# A nanobody against Helicobacter RsfS

A loop phenylalanine of RsfS, the ribosomal silencing factor from Helicobacter, sits surrounded by side chains from the starting nanobody's framework and all three binding loops (CDRs).

Target: MQNNRQEIIHFIQQLLEDKKGENIEIFDLKDTDYFVDYVMIATAFVDKHALALLDTLKKELKQKGESFFNIDDENPDWIVADLGDIIVHIFTENQRKKFNLEEFLSKIAMQQRLES

Starting binder: QVQLVESGGGVVQPGRSLRLSCAASGFTSGILEMGWYRQAPGKQRELVARIRSSNSFTNYADSVKGRFTISRDNSKNTMYLQMNSLKPEDTAVYYCAALALNEEENPEMYWGQGTQVTVSS

Predicted structure:
């Protein structure tokens, strides 16, 4: 069964919201030169909350036939979960602010649209 | 001066192997993720493979799975693409790309100049 990628993105967003992930942002990068088509970013309150968000995503996505290709959870203040075409970043607040990934992604999405 | 330099391209027969290298220099902060893209004439540029901080965190386009292996030597700041069982459809210009922090500690995407790979009899 083919899963609609927008339905999966919405499903992930709902799971993160239901489990109290904060400041959820979604970037459509399909027409850019970025590594993946979609990036989702959420904030967790603490390390244990970030791991709990990740565990929820793993369990619920498996039920929809989706499995992460890779999960980098070595540092729970910045978890990177890779579905192939969608990467989910779960940050603690301090790490999210330090890296400022969403500013960069907004710029490349805007610049690519102007060039096309 | 930040720079990505590809090497190792060439002309080979189908079924043979090539190894591409991407040497990164001038990065004051670590490189967070790197990838290989390719662009054939008349086609859109496509991601071939990508790698995060270690060789355990890789991903591949379906068309190259099982034939290509991306790897990274952080001590040399160099990324590699081992391309085995090459096919004519692998013919393209291959580009190295990297996501890294710039001098203002903001993320930025850097690109190499490209190296030609031609697979033909």
């Amino acid at each position: 069964m083919q899963n609609n990628r927008q339905e999966i993105i919405h499903f992930i967003q709902q799971l993160l919201e239901d489990k109290k992930g904060e400041n959820i942002e979604i970037f459509d990068l399909k027409d850019t030169d970025y590594f993946v088509d979609y990036v989702m970013i959420a904030t967790a309150f603490v390390d244990k909350h970030a791991l709990a968000l990740l565990d929820t995503l793993k369990k619920e996505l498996k039920q929809k036939g989706e499995s992460f290709f890779n999960i980098d959870d070595e540092n729970p203040d910045w978890i990177v979960a890779d579905l192939g075409d969608i990467i989910v970043h779960i940050f603690t607040e301090n790490q999210r602010k330090k890296f400022n990934l969403e500013e960069f992604l907004s710029k490349i999405a805007m610049q690519q649209r102007l060039e096309s | 001066q930040v720079q990505l330099v590809e090497s190792g391209g060439g002309v080979v027969q189908p079924g043979r192997s090539l190894r591409l290298s991407c040497a990164a220099s001038g990065f004051t902060s670590g490189i967070l993720e790197m990838g290989w893209y390719r662009q054939a004439p008349g086609k859109q540029r496509e991601l071939v493979a990508r790698i995060r901080s270690s060789n355990s965190f890789t991903n591949y386009a379906d068309s190259v799975k099982g034939r290509f292996t991306i790897s990274r030597d952080n001590s040399k700041n160099t990324m590699y693409l081992q391309m085995n069982s090459l096919k004519p459809e692998d013919t393209a210009v291959y580009y190295c790309a990297a996501l890294a922090l710039n001098e203002e500690e903001n993320p930025e995407m850097y690109w190499g100049q490209g190296t030609q790979v031609t697979v033909s009899s």

That phenylalanine is target F35. All structures and outcomes here are computed predictions, unverified by measurement. Numbering runs sequentially along each chain, and substitutions are always in the binder. Each mutant is compared with the baseline, the best design so far, and its substitutions are kept only if it becomes the new baseline.

## Around target F99 and D72

Binder L32 packs against target F99, while binder S53 has no steady partner. Does L32->N/S53->V damage binding?

Prediction: It does, severely. No reliable pose emerges. Asparagine may be too polar for the aromatic surface, though valine could share the blame.

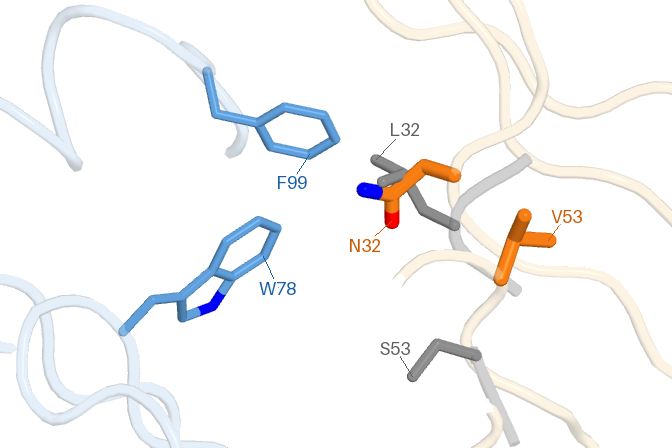
L32->N/S53->V near target W78 and F99, with old side chains gray, new ones orange and target residues blue. Dashes in these pictures mark polar contacts in a single prediction; the text counts only contacts that most of the models share.

Binder R52 forms a salt bridge with target D72 and touches V80; binder L99 meets target F35 and F104. What happens to binding with R52->K/L99->Y?

Prediction: It falls sharply, leaving no dependable pose. Lysine may not reproduce arginine's contacts, or tyrosine may crowd the target's rings.

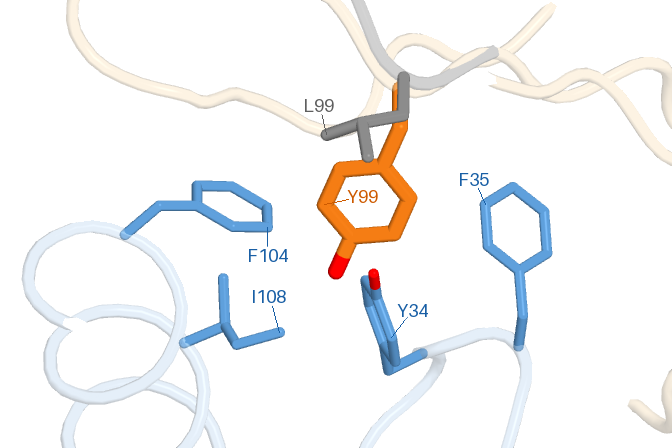
L99->Y, laid onto the baseline pose, beside target Y34, F35 and F104.

Binder F57 rests against target D72, and binder P107 against target F99 and F104. Is binding lower or higher after F57->Y/P107->K?

Prediction: Much lower. The binder cannot be placed with confidence. A charge among aromatic rings is a plausible cause, but the added hydroxyl may matter too.

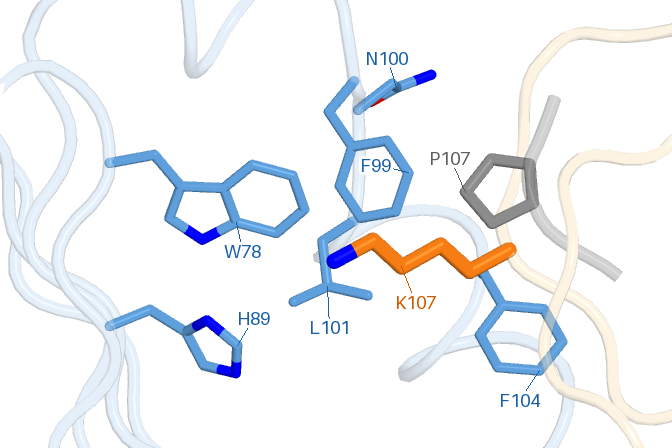
P107->K, laid onto the baseline pose, near target W78, F99 and F104.

Binder L32 still touches target F99, and binder S53 remains unpartnered. What is the likely effect of L32->I/S53->R?

Prediction: A gain in binding, making this the baseline. I32 reaches target W78 as well as F99, R53 forms a salt bridge with target D72, and binder P107 picks up target N100. Both charge pairing and packing may contribute.

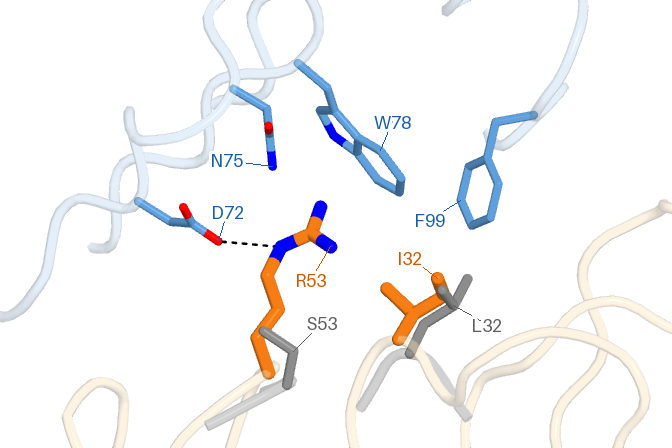
L32->I/S53->R with target D72, W78 and F99.

Binder G35 grazes target F35, and binder P107 contacts target F99, N100 and F104. True or false: G35->P/P107->A costs binding.

Prediction: True, a great deal, and no clear pose remains. Proline at 35 could distort the backbone, while alanine at 107 offers less packing surface.

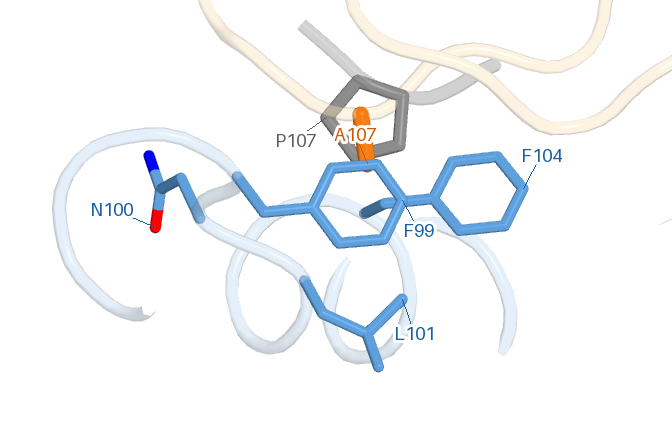
P107->A beside target F99, N100 and F104.

Binder R53 pairs with target D72, and binder N59 lies against target F69. Is R53->H/N59->V likely to make the binder stickier?

Prediction: No, less sticky. H53 has no steady partner, and V59 only brushes target D82. Binder S54 and N55 gain hydrogen bonds, but binder F57 shifts from target I71 and D72 to F69, and binder T58 loses its backbone hydrogen bond to target N70. The gains apparently cannot repay that bond and the salt bridge.

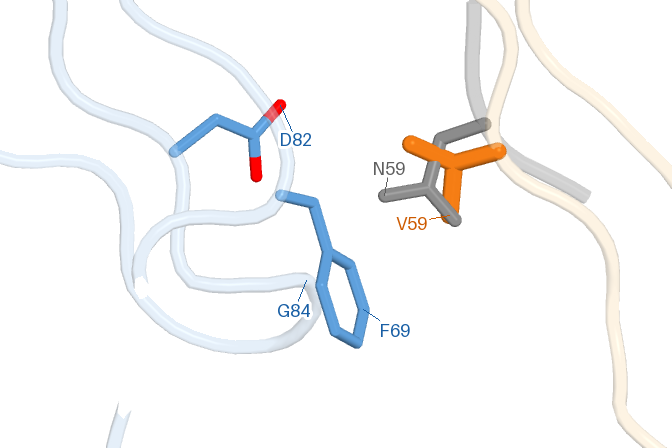
N59->V with target F69, D82 and G84.

Binder E33 lies against target F35, and binder R53 bridges to target D72. Assess whether E33->I/R53->V damages binding.

Prediction: It does, badly, with no trustworthy pose. Valine cannot form the salt bridge, a likely cost, although isoleucine's share is unknown.

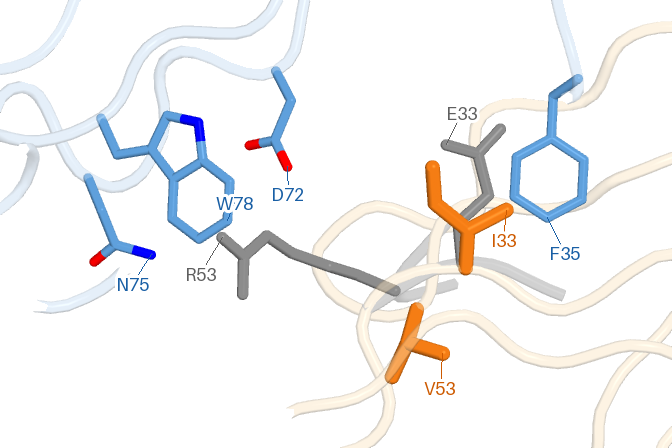
E33->I/R53->V, laid onto the baseline pose, near target F35, D72 and W78.

## CDR3 and the target's aromatic surface

Binder R53 pairs with target D72, while binder P107 meets target F99, N100 and F104. Suppose R53->K/P107->F is introduced: what happens to binding?

Prediction: It increases, and this mutant becomes the baseline. K53 forms salt bridges with target D72 and E74, and F107 nestles among target W78, F99, L101 and F104. A larger nonpolar ring and the extra charge pair plausibly outweigh the contacts lost by binder I32 (with target F99) and binder F57 (with target I71).

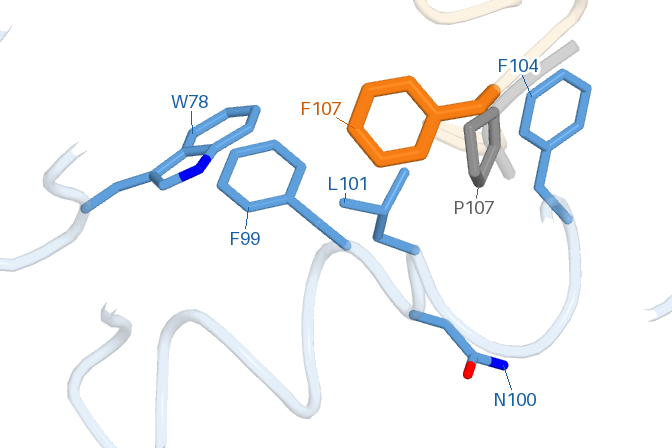
P107->F among target W78, F99, L101 and F104.

Binder N59 touches target F69, and binder F107 occupies that hydrophobic cluster. Is binding lower or higher after N59->D/F107->Y?

Prediction: Far lower, without a credible pose. Burying tyrosine's hydroxyl may be costly, or aspartate may be repelled by nearby target D82.

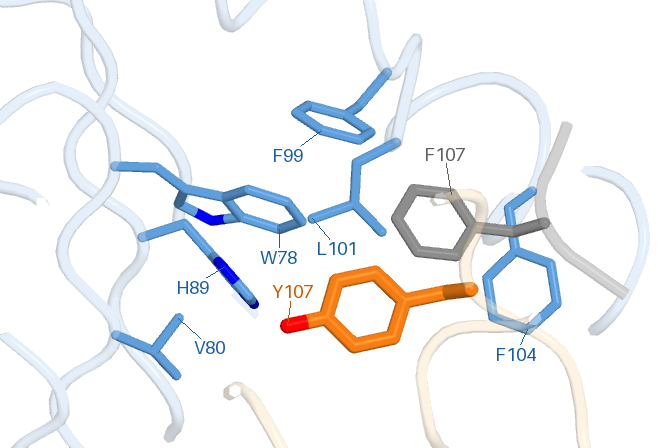
F107->Y with target W78, H89, F99 and F104.

Binder L99 contacts target Y34, F35 and F104, the last of which binder E108 just brushes. What is the likely effect of L99->Y/E108->I?

Prediction: A large loss in binding. The pose is uncertain, as with the earlier mutant carrying Y99. That suggests limited room there, though neither mutant isolates the tyrosine.

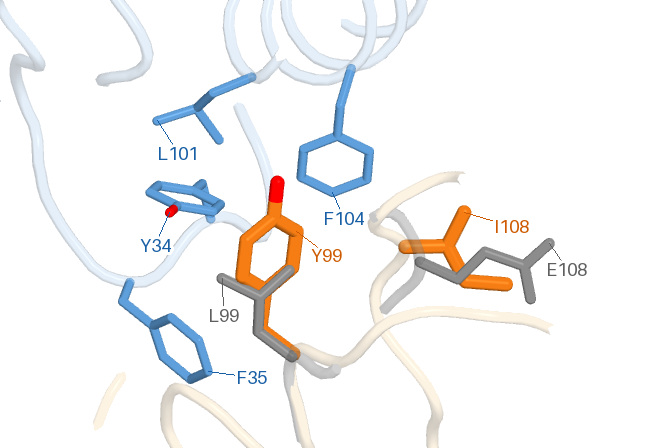
L99->Y/E108->I, laid onto the baseline pose, near target Y34, F35 and F104.

## CDR2 along the target's strands

Binder S56 skims target N70, and binder F57 packs against it. True or false: S56->G/F57->M costs binding.

Prediction: True, and heavily. M57 still meets target N70, but G56 has no steady contact. Although binder S54 gains a hydrogen bond to target D72, binder K53 loses both salt bridges. A more flexible loop without its aromatic ring may position the lysine poorly.

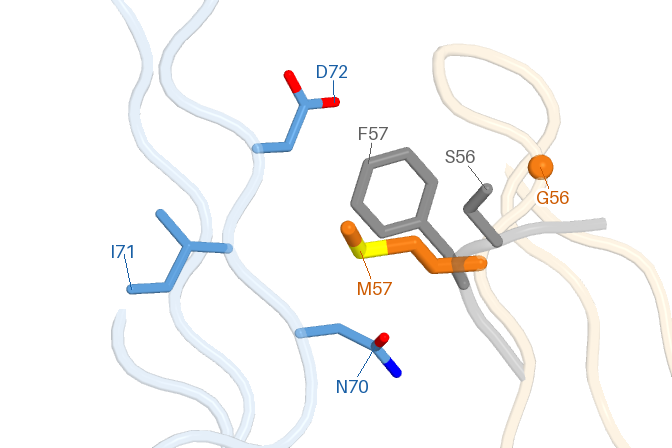
S56->G/F57->M beside target N70, I71 and D72.

Binder R52 engages target D72 and V80, and binder N59 touches target F69. Is R52->S/N59->Y likely to make the binder stickier?

Prediction: No, far less sticky. Y59 reaches target F69 and G84, but S52 merely grazes target N70. Binder K53 loses its bridge to target E74, and binder T58 its backbone hydrogen bond. The arginine may help anchor the whole loop.

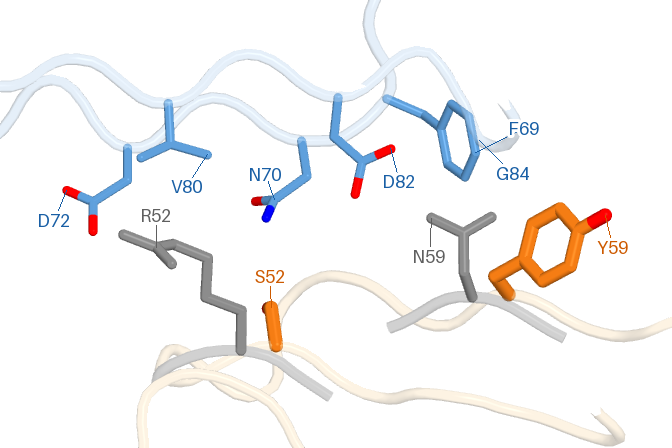
R52->S/N59->Y with target F69, N70, D72 and V80.

## From target F35 across to W78

Binder G35 lightly touches target F35, while binder L99 meets target Y34, F35 and F104. Does G35->Y/L99->I damage binding?

Prediction: It does, greatly, and no convincing pose appears. Both replacements tried for the glycine accompany large losses, hinting at tight space, but isoleucine's different branching could also disturb packing.

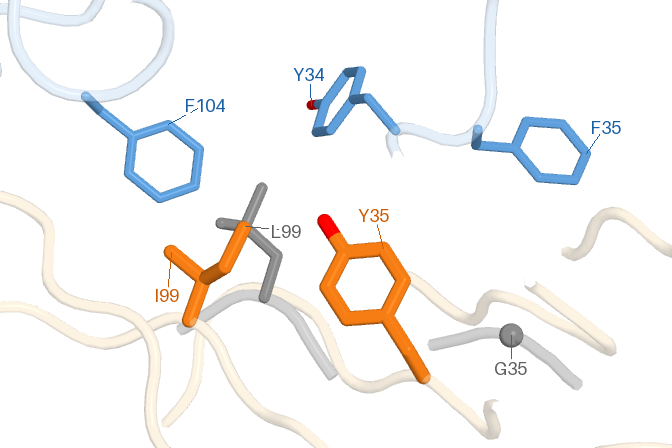
G35->Y/L99->I beside target Y34, F35 and F104.

Binder F107 contacts target W78, F99, L101 and F104, and binder M109 rests on target F35. What happens to binding with F107->V/M109->V?

Prediction: It drops steeply. The binder's placement is unresolved; the valines are probably too short to fill the vacated space.

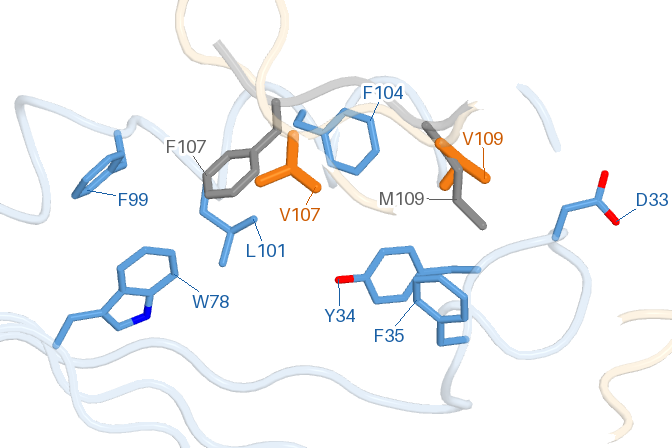
F107->V/M109->V, laid onto the baseline pose, near target F35, W78, F99 and F104.

Binder R50 touches target F35 and V36, pairs with D82 and hydrogen-bonds to the G84 backbone. Binder S56 skims target N70. Is binding lower or higher after R50->L/S56->T?

Prediction: Much lower, with no reliable pose. Leucine can supply neither of arginine's polar interactions, which seems a likelier cause than threonine's extra methyl group.

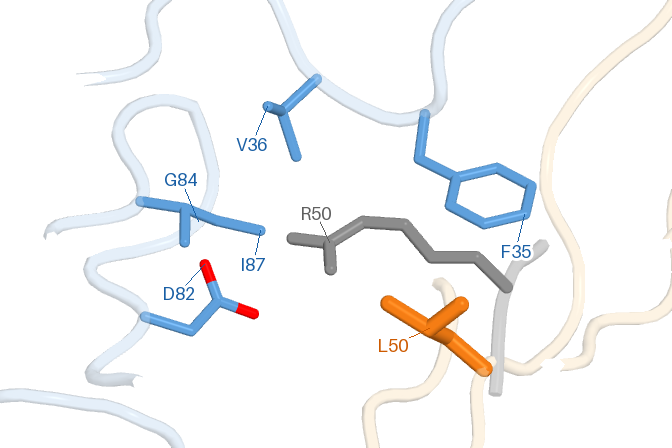
R50->L with target F35, V36, D82 and G84.

Binder S56 grazes target N70, and binder L101 leans on target F99. What is the likely effect of S56->N/L101->G?

Prediction: A large loss in binding, and the pose becomes doubtful. Glycine removes a hydrophobic side chain and may loosen CDR3, though asparagine could also contribute.

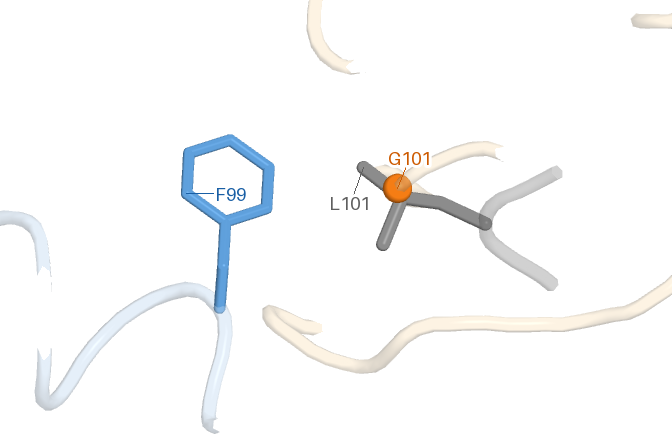
Binder L101->G beside target F99.

Binder F107 spans target W78, F99, L101 and F104, while binder M109 touches target F35. True or false: F107->P/M109->L costs binding.

Prediction: True, binding weakens. P107 keeps only target F99 and F104, L109 meets target F35 and F104, and binder R45 loses a salt bridge to target D33. Proline's shorter reach probably explains part of the decline.

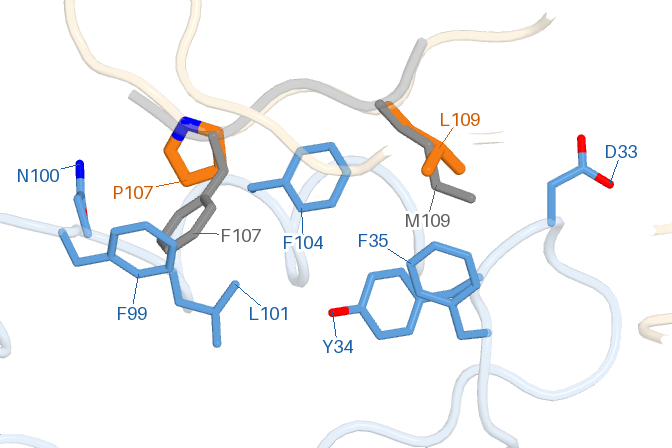
F107->P/M109->L with target D33, F35, F99 and F104.

Binder I32 now only brushes target W78, and binder E33 lies against target F35. Is I32->L/E33->W likely to make the binder stickier?

Prediction: Yes, likely stickier, and this becomes the baseline. L32 contacts target W78, H89 and L101, while W33 spans target F35 and I87. Binder R50 gains a hydrogen bond to the target F35 backbone and binder F57 packs more widely, although binder Y37 loses hydrogen bonds to target Y34 and F35. Fuller hydrophobic packing by either or both new residues is a reasonable explanation.

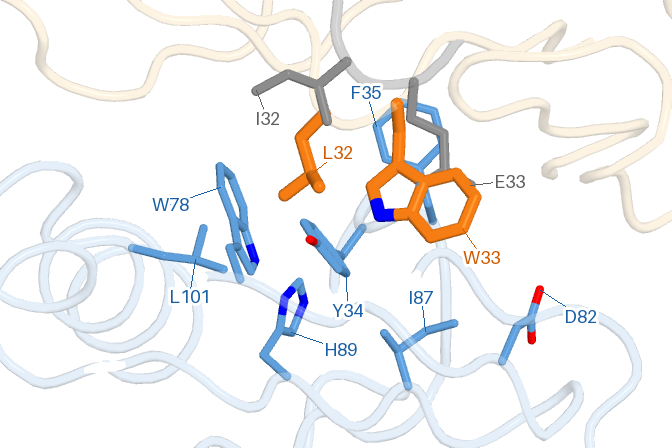
I32->L/E33->W among target F35, W78, I87 and H89.

Binder L32 and F107 both touch target W78 and L101, among other residues. Assess whether L32->D/F107->R damages binding.

Prediction: It does, severely. D32 has no steady contact. R107 hydrogen-bonds to the backbone of target F99 and N100 and keeps some packing, but leaves target W78 and L101. Binder L101 shifts from target F99 to W78. Charged groups appear to be poor replacements on this nonpolar surface.

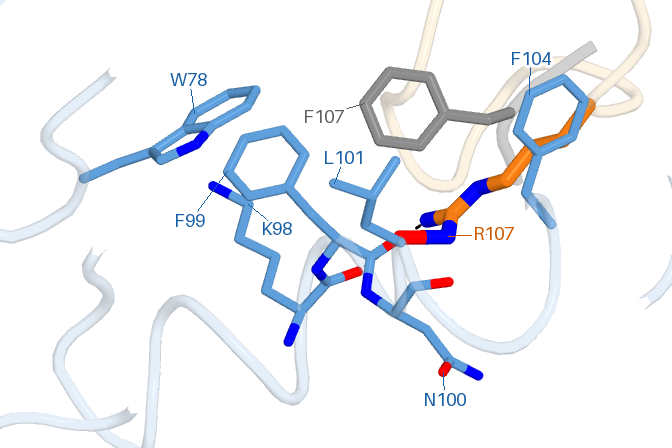
F107->R near target W78, F99, N100 and F104.

## The whole interface

The best design overall is the baseline reached with I32->L/E33->W. It differs from the start by E33->W/S53->K/P107->F and is predicted to bind far better, with a confidently modelled interface.

Final binder: QVQLVESGGGVVQPGRSLRLSCAASGFTSGILWMGWYRQAPGKQRELVARIRKSNSFTNYADSVKGRFTISRDNSKNTMYLQMNSLKPEDTAVYYCAALALNEEENFEMYWGQGTQVTVSS

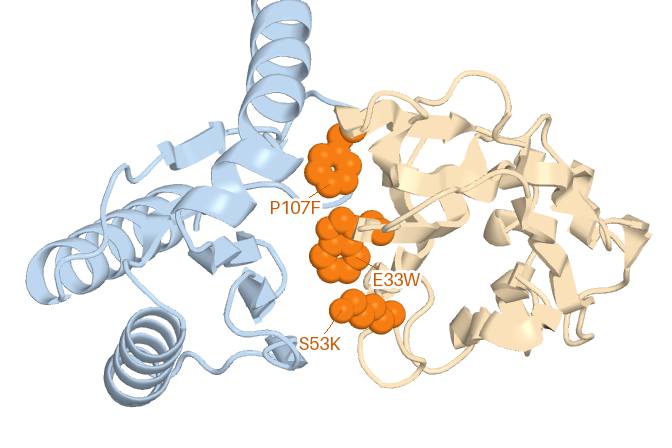
The final complex, with the target pale blue, the binder pale orange and side chains that differ from the start as orange spheres.

Because substitutions come in pairs, preferences at single positions remain inferences. Around the target's F35 loop, the predictions favor aromatic and aliphatic side chains at binder W33, Y37, L47, L99 and M109, with glycine at 35 and R50 reaching target D82. On the patch formed by target W78, F99, L101 and F104, they favor leucines at binder 32 and 101 and phenylalanine at 107. Beside target D72, they favor positive charge at binder R52 and K53, supported by F57 and the T58 backbone.

They argue against charged or polar replacements at binder 32 and 107, extra bulk at 35 or 99, shortened hydrophobic side chains in CDR3, and removal of the positive charges in CDR2.